Student: The target is a DUF695 domain-containing protein from Xanthomonadaceae: MDTDRQDWTLYDTDDAEDGPRVWQIREAFPDGLKPAAFPVAVIVEWQYADEGLPDPDTLAALHAFEADLAPLDAPEGDALLTHVIRGGGISELCWYVRDQEAFMQGFNQVLAGKPRYPLAIEFLEDPEWDYRRSIVENFAH

The starting binder is a nanobody, numbered sequentially along its chain: QVQLVETGGGLVQPGGSLRLSCTASGFDENTILLTWYRQAPGKQRELVAVIRRNSSLKNYTDSVRGRFTISRDNTKNMVYLQMNSLKPEDTAVYYCNVGSSSSWGQGTQVTVSS

The predicted pose of the binder on its target:
């Protein structure tokens, strides 16, 4: 299969309620993937500001952080990155994972020796992938 | 332990409206996710709506998009679900939750019937 980012869609939104946001959403998954095999959404948020989109220096830091985490996206393995959203002063990354504890061990290992980032981490039991669906359906008409 | 108390349910006719409220102990402005779920008899609990911190980002399952609105008030430790244009298929017990908390409240019954 093509290794280009054609399996991802970019959206830019800006409305009065939510303000400006950039959405990167994975649209394609391995054939035969069952959401129930990846029942936990791991949501990682970096608050970079009180509001708005990141400035150029902040965006560069966010991209470097995302590059450090790239090995955790293992679509034929134990975890799938499903979206990255920026706006409202927050960057959010979300993986669906087979096992929360194993994922967090890998997460901590990848960041070992890196700067301490201002992260908040939440877990959501979501075997039907309703959280991802609610995001994707935001753009379906 | 997180304590969750849902209120505001009731019996309404199709096309009606209800506003659900949830008090959740132990959440504040740094709590990432506040959620509403629902469970109809004999069915699995399903996600209805999500609101993230800063109140700026909300998501809905497709069956309620455009009809339901989630909101949060961090100063009162409240999360709300405004439900408009209610349909019989919205009949369920509605539950709020804080992230992946395994503790659930009793829920509040919503019944849409003529």

Where do they meet?

Tutor: The nanobody's CDRs and part of its framework cover a group of target strands and a neighboring helical stretch. The strands mix acidic E45, E92 and E122 with nonpolar W23, I43, I85 and I90 and basic R21. The helical part includes Y131, S134 and E137. All structures and effects here are a model's predictions, plausible but untested by measurement.

Student: What does the replacement R52H do in CDR2?

Tutor: It is predicted to weaken binding. The binder's R52 forms a salt bridge with target E92 and a hydrogen bond to Y131. Histidine, shorter and mostly neutral, probably cannot supply both, though this candidate has no reliable placement to inspect.

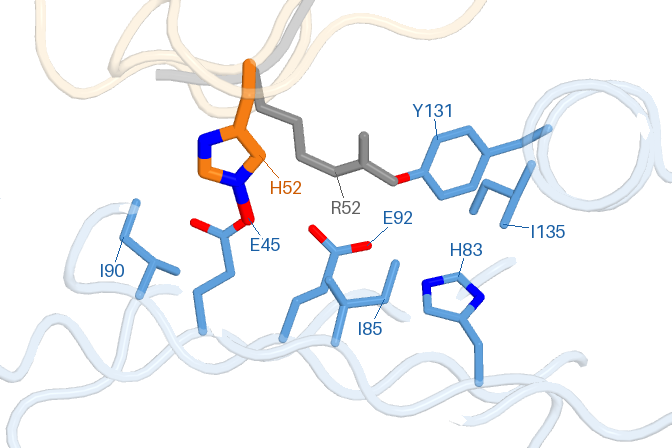
R52H near target E92 and Y131, with the old side chain gray, the new one orange and target residues blue. Each close-up shows one of several predicted models, with close polar atoms joined by dashes; the text counts only contacts that most of the models share.

Student: And R52Y?

Tutor: That is predicted to weaken binding greatly, and its placement is also uncertain. Tyrosine can hydrogen-bond, but offers no positive charge to target E92.

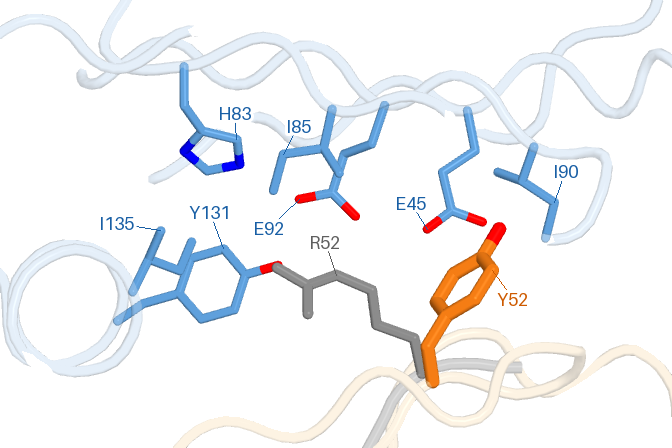
R52Y overlaid on the starting pose, near target E45, E92 and Y131.

Student: What about V50L, also in CDR2?

Tutor: It too is predicted to weaken binding. Valine rests against target Y131. The larger leucine may crowd that ring, but the model cannot place the candidate with confidence.

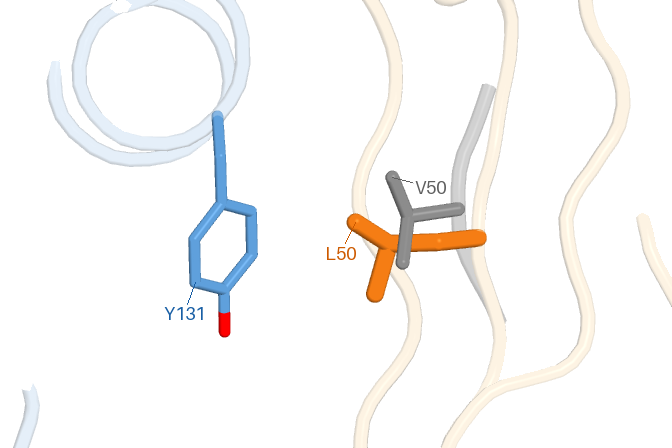
V50L beside target Y131.

Student: How does L33I fare in CDR1?

Tutor: Predicted binding is about unchanged. Leucine touches target I43, E122 and L124, while isoleucine keeps only I43, so the other contacts seem dispensable. The starting design remains the incumbent, the best so far.

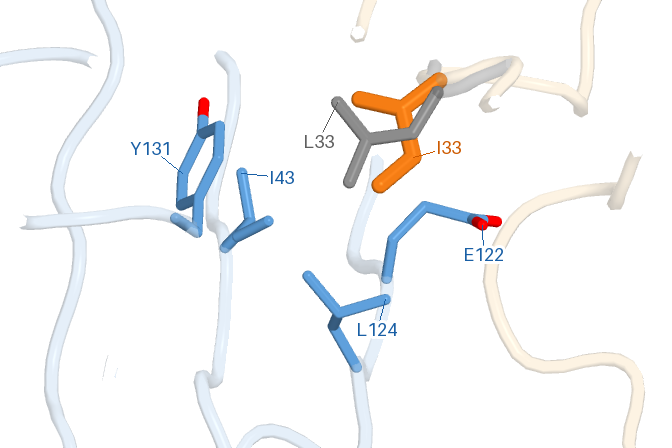
L33I with target I43, E122, L124 and Y131.

Student: What happens with S100L in CDR3?

Tutor: The replacement is predicted to weaken binding. The binder's S100 hydrogen-bonds with target E122 and the backbone of F123, including a backbone-to-backbone link. Leucine removes the hydroxyl and adds bulk, which may disturb that close approach; its pose is unresolved.

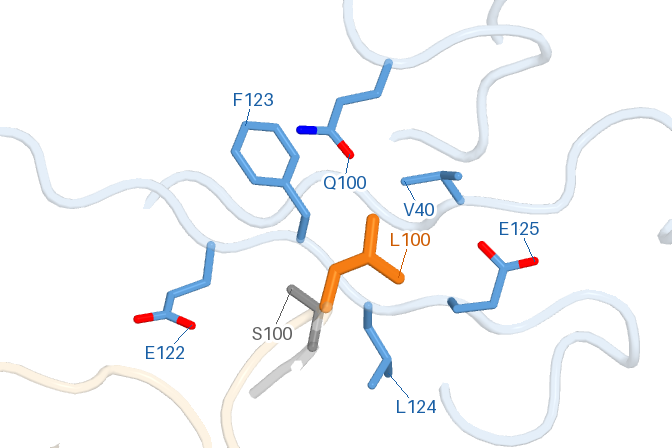
S100L near target E122, F123 and L124.

Student: And next door, G99I?

Tutor: This one is also predicted to weaken binding. Glycine only grazes target E122, F123 and L124. A branched side chain might restrict the loop, but there is no dependable pose to confirm it.

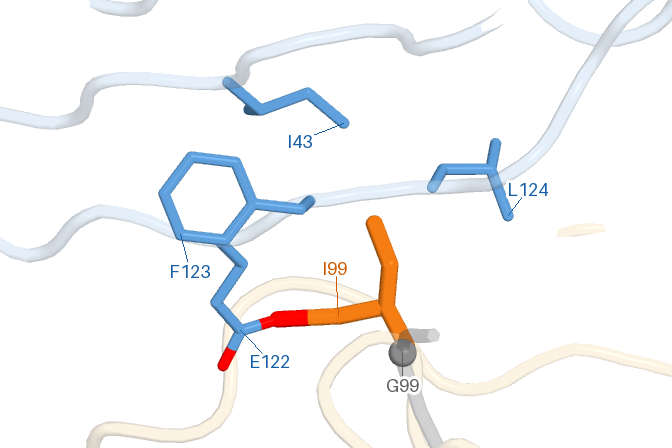
G99I near target I43, E122, F123 and L124.

Student: Back in CDR2, what does R52I do?

Tutor: It is predicted to weaken binding sharply, again without a trustworthy pose. Isoleucine can make neither the salt bridge to target E92 nor the hydrogen bond to Y131. Together, the replacements here suggest that arginine's reach and charge matter.

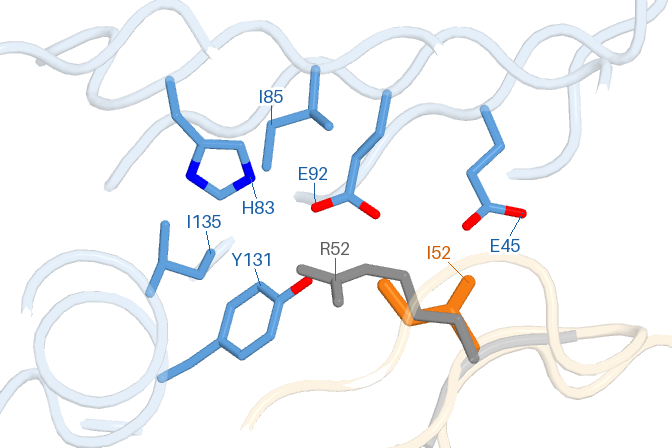
R52I near target I85, E92 and Y131.

Student: How about G99S?

Tutor: Binding is predicted to stay much the same. Serine touches and hydrogen-bonds to target E122, and the binder's L33 gains a backbone hydrogen bond to that residue. These bonds may merely replace ones made with water.

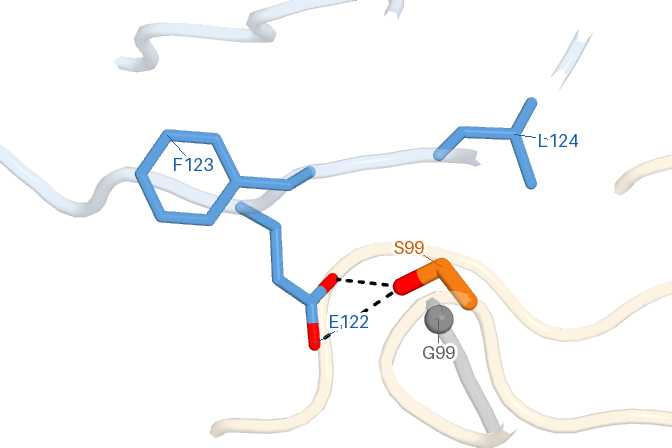
G99S beside target E122, F123 and L124.

Student: What comes of L57N in CDR2?

Tutor: It makes little difference to predicted binding. Leucine lies against target R21, W23 and I85. Asparagine keeps only R21 but hydrogen-bonds to it, apparently an even trade.

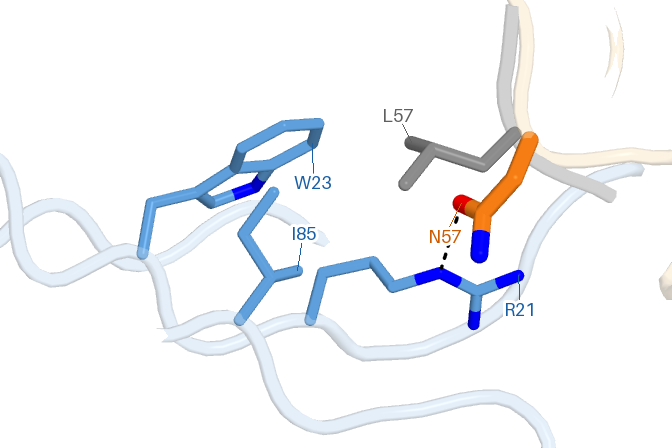
L57N with target R21, W23 and I85.

Student: And G99H?

Tutor: Again, no real change is predicted. Histidine settles against target E122 and L124. Elsewhere, the binder's N54 meets target I90, while its K58 loses a salt bridge to E17. Since histidine is tolerated, size alone does not explain the isoleucine result.

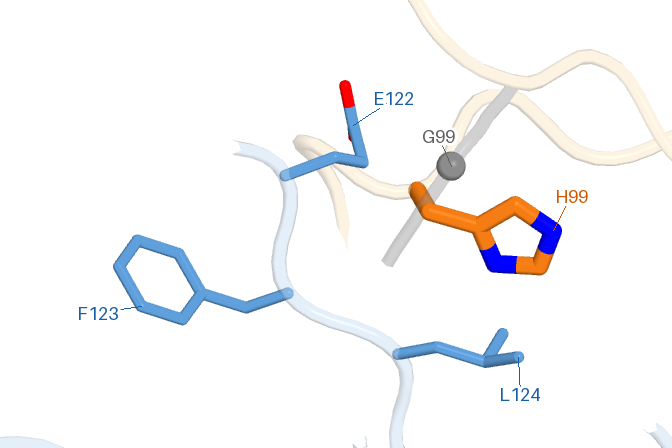
G99H beside target E122, F123 and L124.

Student: What does L57D do?

Tutor: It is predicted to strengthen binding, and this candidate becomes the incumbent. Aspartate exchanges leucine's nonpolar contacts for a salt bridge with target R21. The binder's I32 also reaches target I43, and its N54 reaches I90. Similarly sized asparagine brings no gain, so the negative charge is the likely cause.

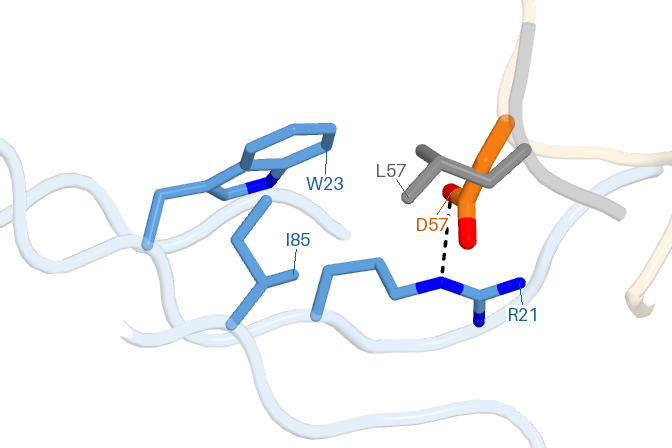
L57D with target R21, W23 and I85.

Student: With D57 in place, what about S55T in the same loop?

Tutor: That is predicted to strengthen binding greatly, so it joins the incumbent. Serine has no steady target contact, whereas threonine leans on I90, plausibly through its extra methyl group. The binder's N54 gains a hydrogen bond to target E45, while its R53 loses E45 and I90 and its I32 loses I121. The gain may therefore involve the whole loop resettling.

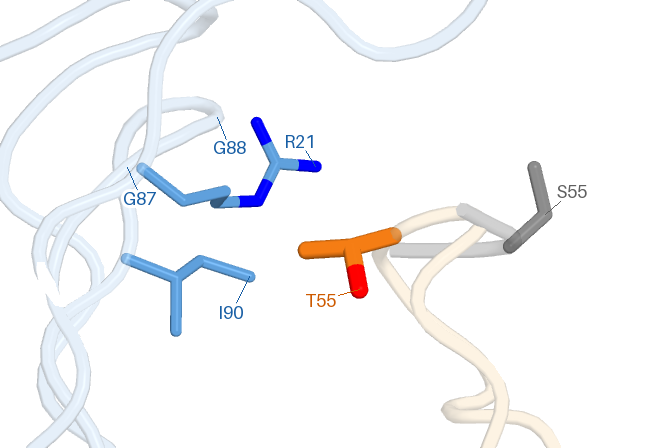
S55T near target R21, G87, G88 and I90.

Student: And T55L from there?

Tutor: Compared with threonine, leucine is predicted to weaken binding. It keeps target I90 and reaches D18, and the binder's I32 regains I121, but the bond from binder N54 to E45 disappears. A larger nonpolar group beside an aspartate may suit this spot less well, so T55 stays.

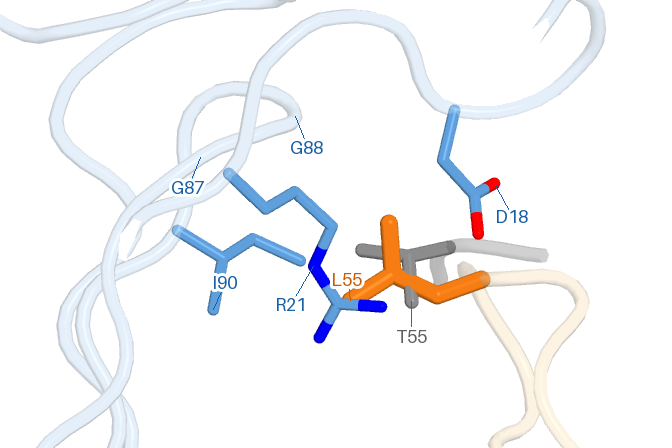
T55L near target D18, R21 and I90.

Student: What about S100F in CDR3?

Tutor: It is predicted to weaken binding substantially. In the incumbent, serine only brushes target E122 and F123; phenylalanine presses against F123 and the target's own Q100. Binder contacts from I32 to I121 and K58 to E17 return, but those from N54 to E45 and N59 to I135 go. Bulk here may unsettle distant parts of the interface.

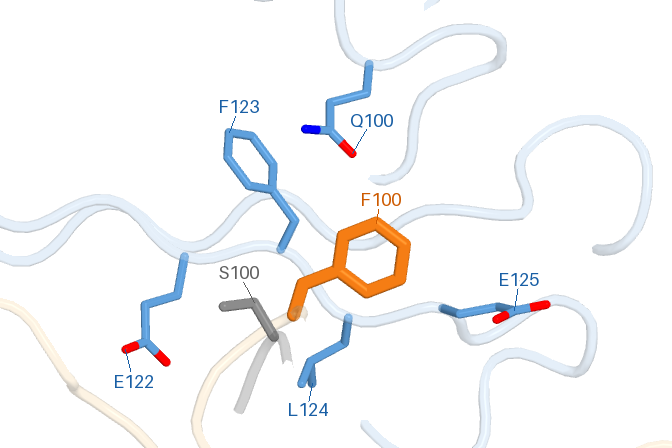
S100F near target Q100, E122 and F123.

Student: How does I32P fare in CDR1?

Tutor: Proline is predicted to weaken binding severely. Isoleucine nestles among target I43, E45, A120 and E122, and its backbone hydrogen-bonds to E122. Proline lacks a backbone NH and constrains the loop, which could spoil that arrangement, though its pose is uncertain.

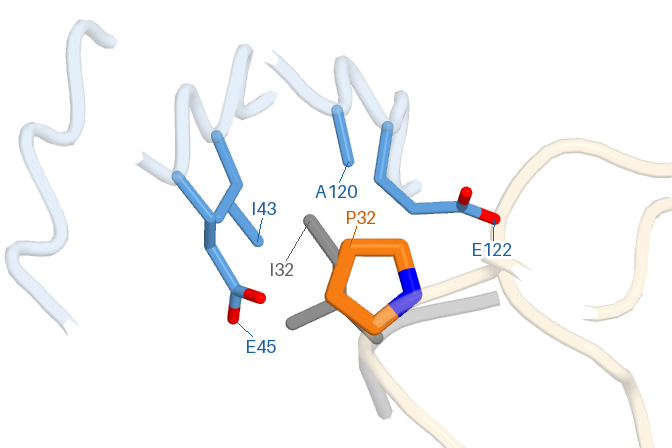
I32P among target I43, E45, A120 and E122.

Student: And I32K?

Tutor: This is also predicted to weaken binding greatly. Lysine keeps the backbone bond to target E122 and touches E45, but forms no salt bridge and abandons I43 and A120. The nanobody shifts: its L33 moves from target Y131 to E122 and L124, its Y37 bonds to the E125 backbone, and its L47 and N54 lose D130 and E45, respectively. Despite the nearby acids, this position appears to need isoleucine's nonpolar fit.

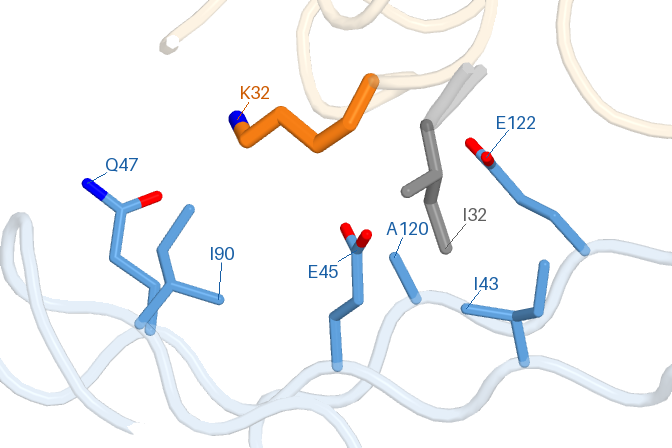
I32K among target I43, E45, A120 and E122.

Student: What does D57W do?

Tutor: It is predicted to weaken binding by a wide margin. Tryptophan spreads over target D18, R21, I85, R86 and G87, and the binder's S56 and K58 gain links to E17. But the salt bridge to R21 and the W23 contact vanish. That charge pair seems worth more than added surface, even with aspartate sitting near like-charged D18, and the ring's bulk may also cost something.

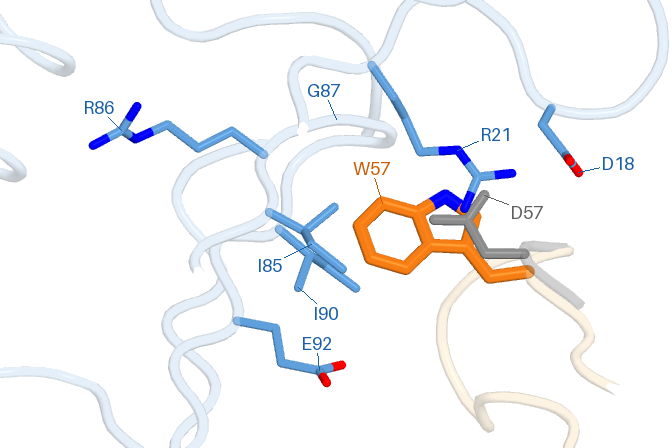
D57W near target D18, R21, I85, R86 and G87.

Student: What about N54R in CDR2?

Tutor: Arginine is predicted to strengthen binding, giving a new incumbent. Asparagine's hydrogen bond to target E45 becomes a salt bridge, the I90 contact stays, and the longer side chain lies along Q47 and hydrogen-bonds to it. The binder's I32 also regains I121, and its D57 no longer sits close to D18. Charge and reach probably both help.

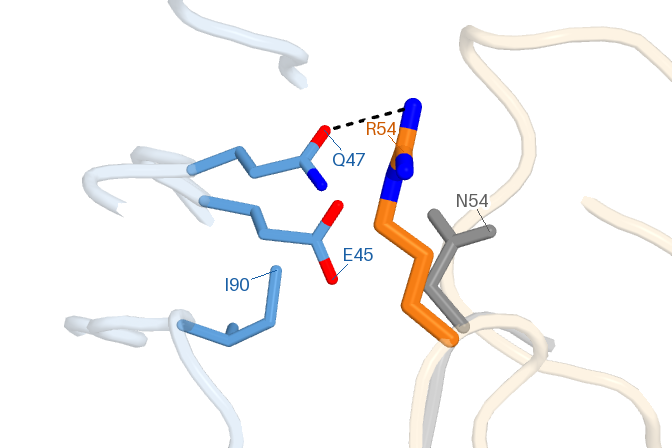
N54R with target E45, Q47 and I90.

Student: Which design is best overall?

Tutor: The one carrying N54R/S55T/L57D, all in CDR2. It has a confidently modelled interface and is predicted to bind far more strongly than the start: QVQLVETGGGLVQPGGSLRLSCTASGFDENTILLTWYRQAPGKQRELVAVIRRRTSDKNYTDSVRGRFTISRDNTKNMVYLQMNSLKPEDTAVYYCNVGSSSSWGQGTQVTVSS

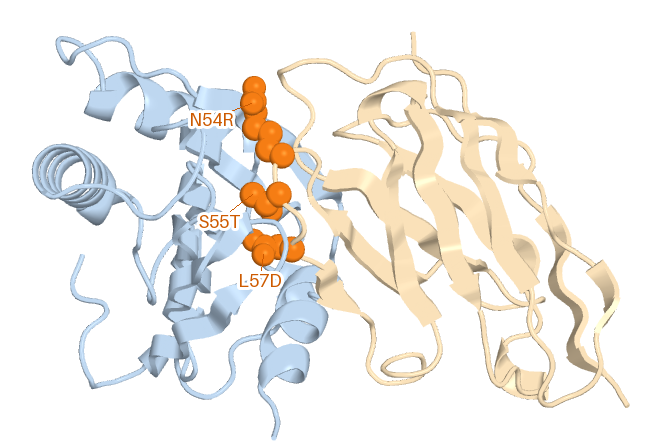
The final complex, with the target pale blue, the binder pale orange and the side chains that differ from the start as orange spheres.

Student: So what does this target want from a binder?

Tutor: The predictions favor a CDR2 that matches the target's charges: arginine at 52 for E92 and Y131, arginine at 54 for E45 and Q47, and aspartate at 57 for R21. They also favor compact nonpolar contacts, with threonine at 55 against target I90, isoleucine at 32 against I43 and A120, and valine at 50 against Y131. The binder's N59, D62 and R65 meet the helix around S134 to N138, though no replacement tests them.

Binder position 100 does best as a small serine beside the target's F123 backbone, while 33 and 99 tolerate some change without gain. The predictions argue against losing R52, against proline or lysine at 32, and against isoleucine at 99. They also disfavor larger nonpolar side chains at 50, 55 and 100, and tryptophan at 57: touching more of this target is not enough to improve predicted binding.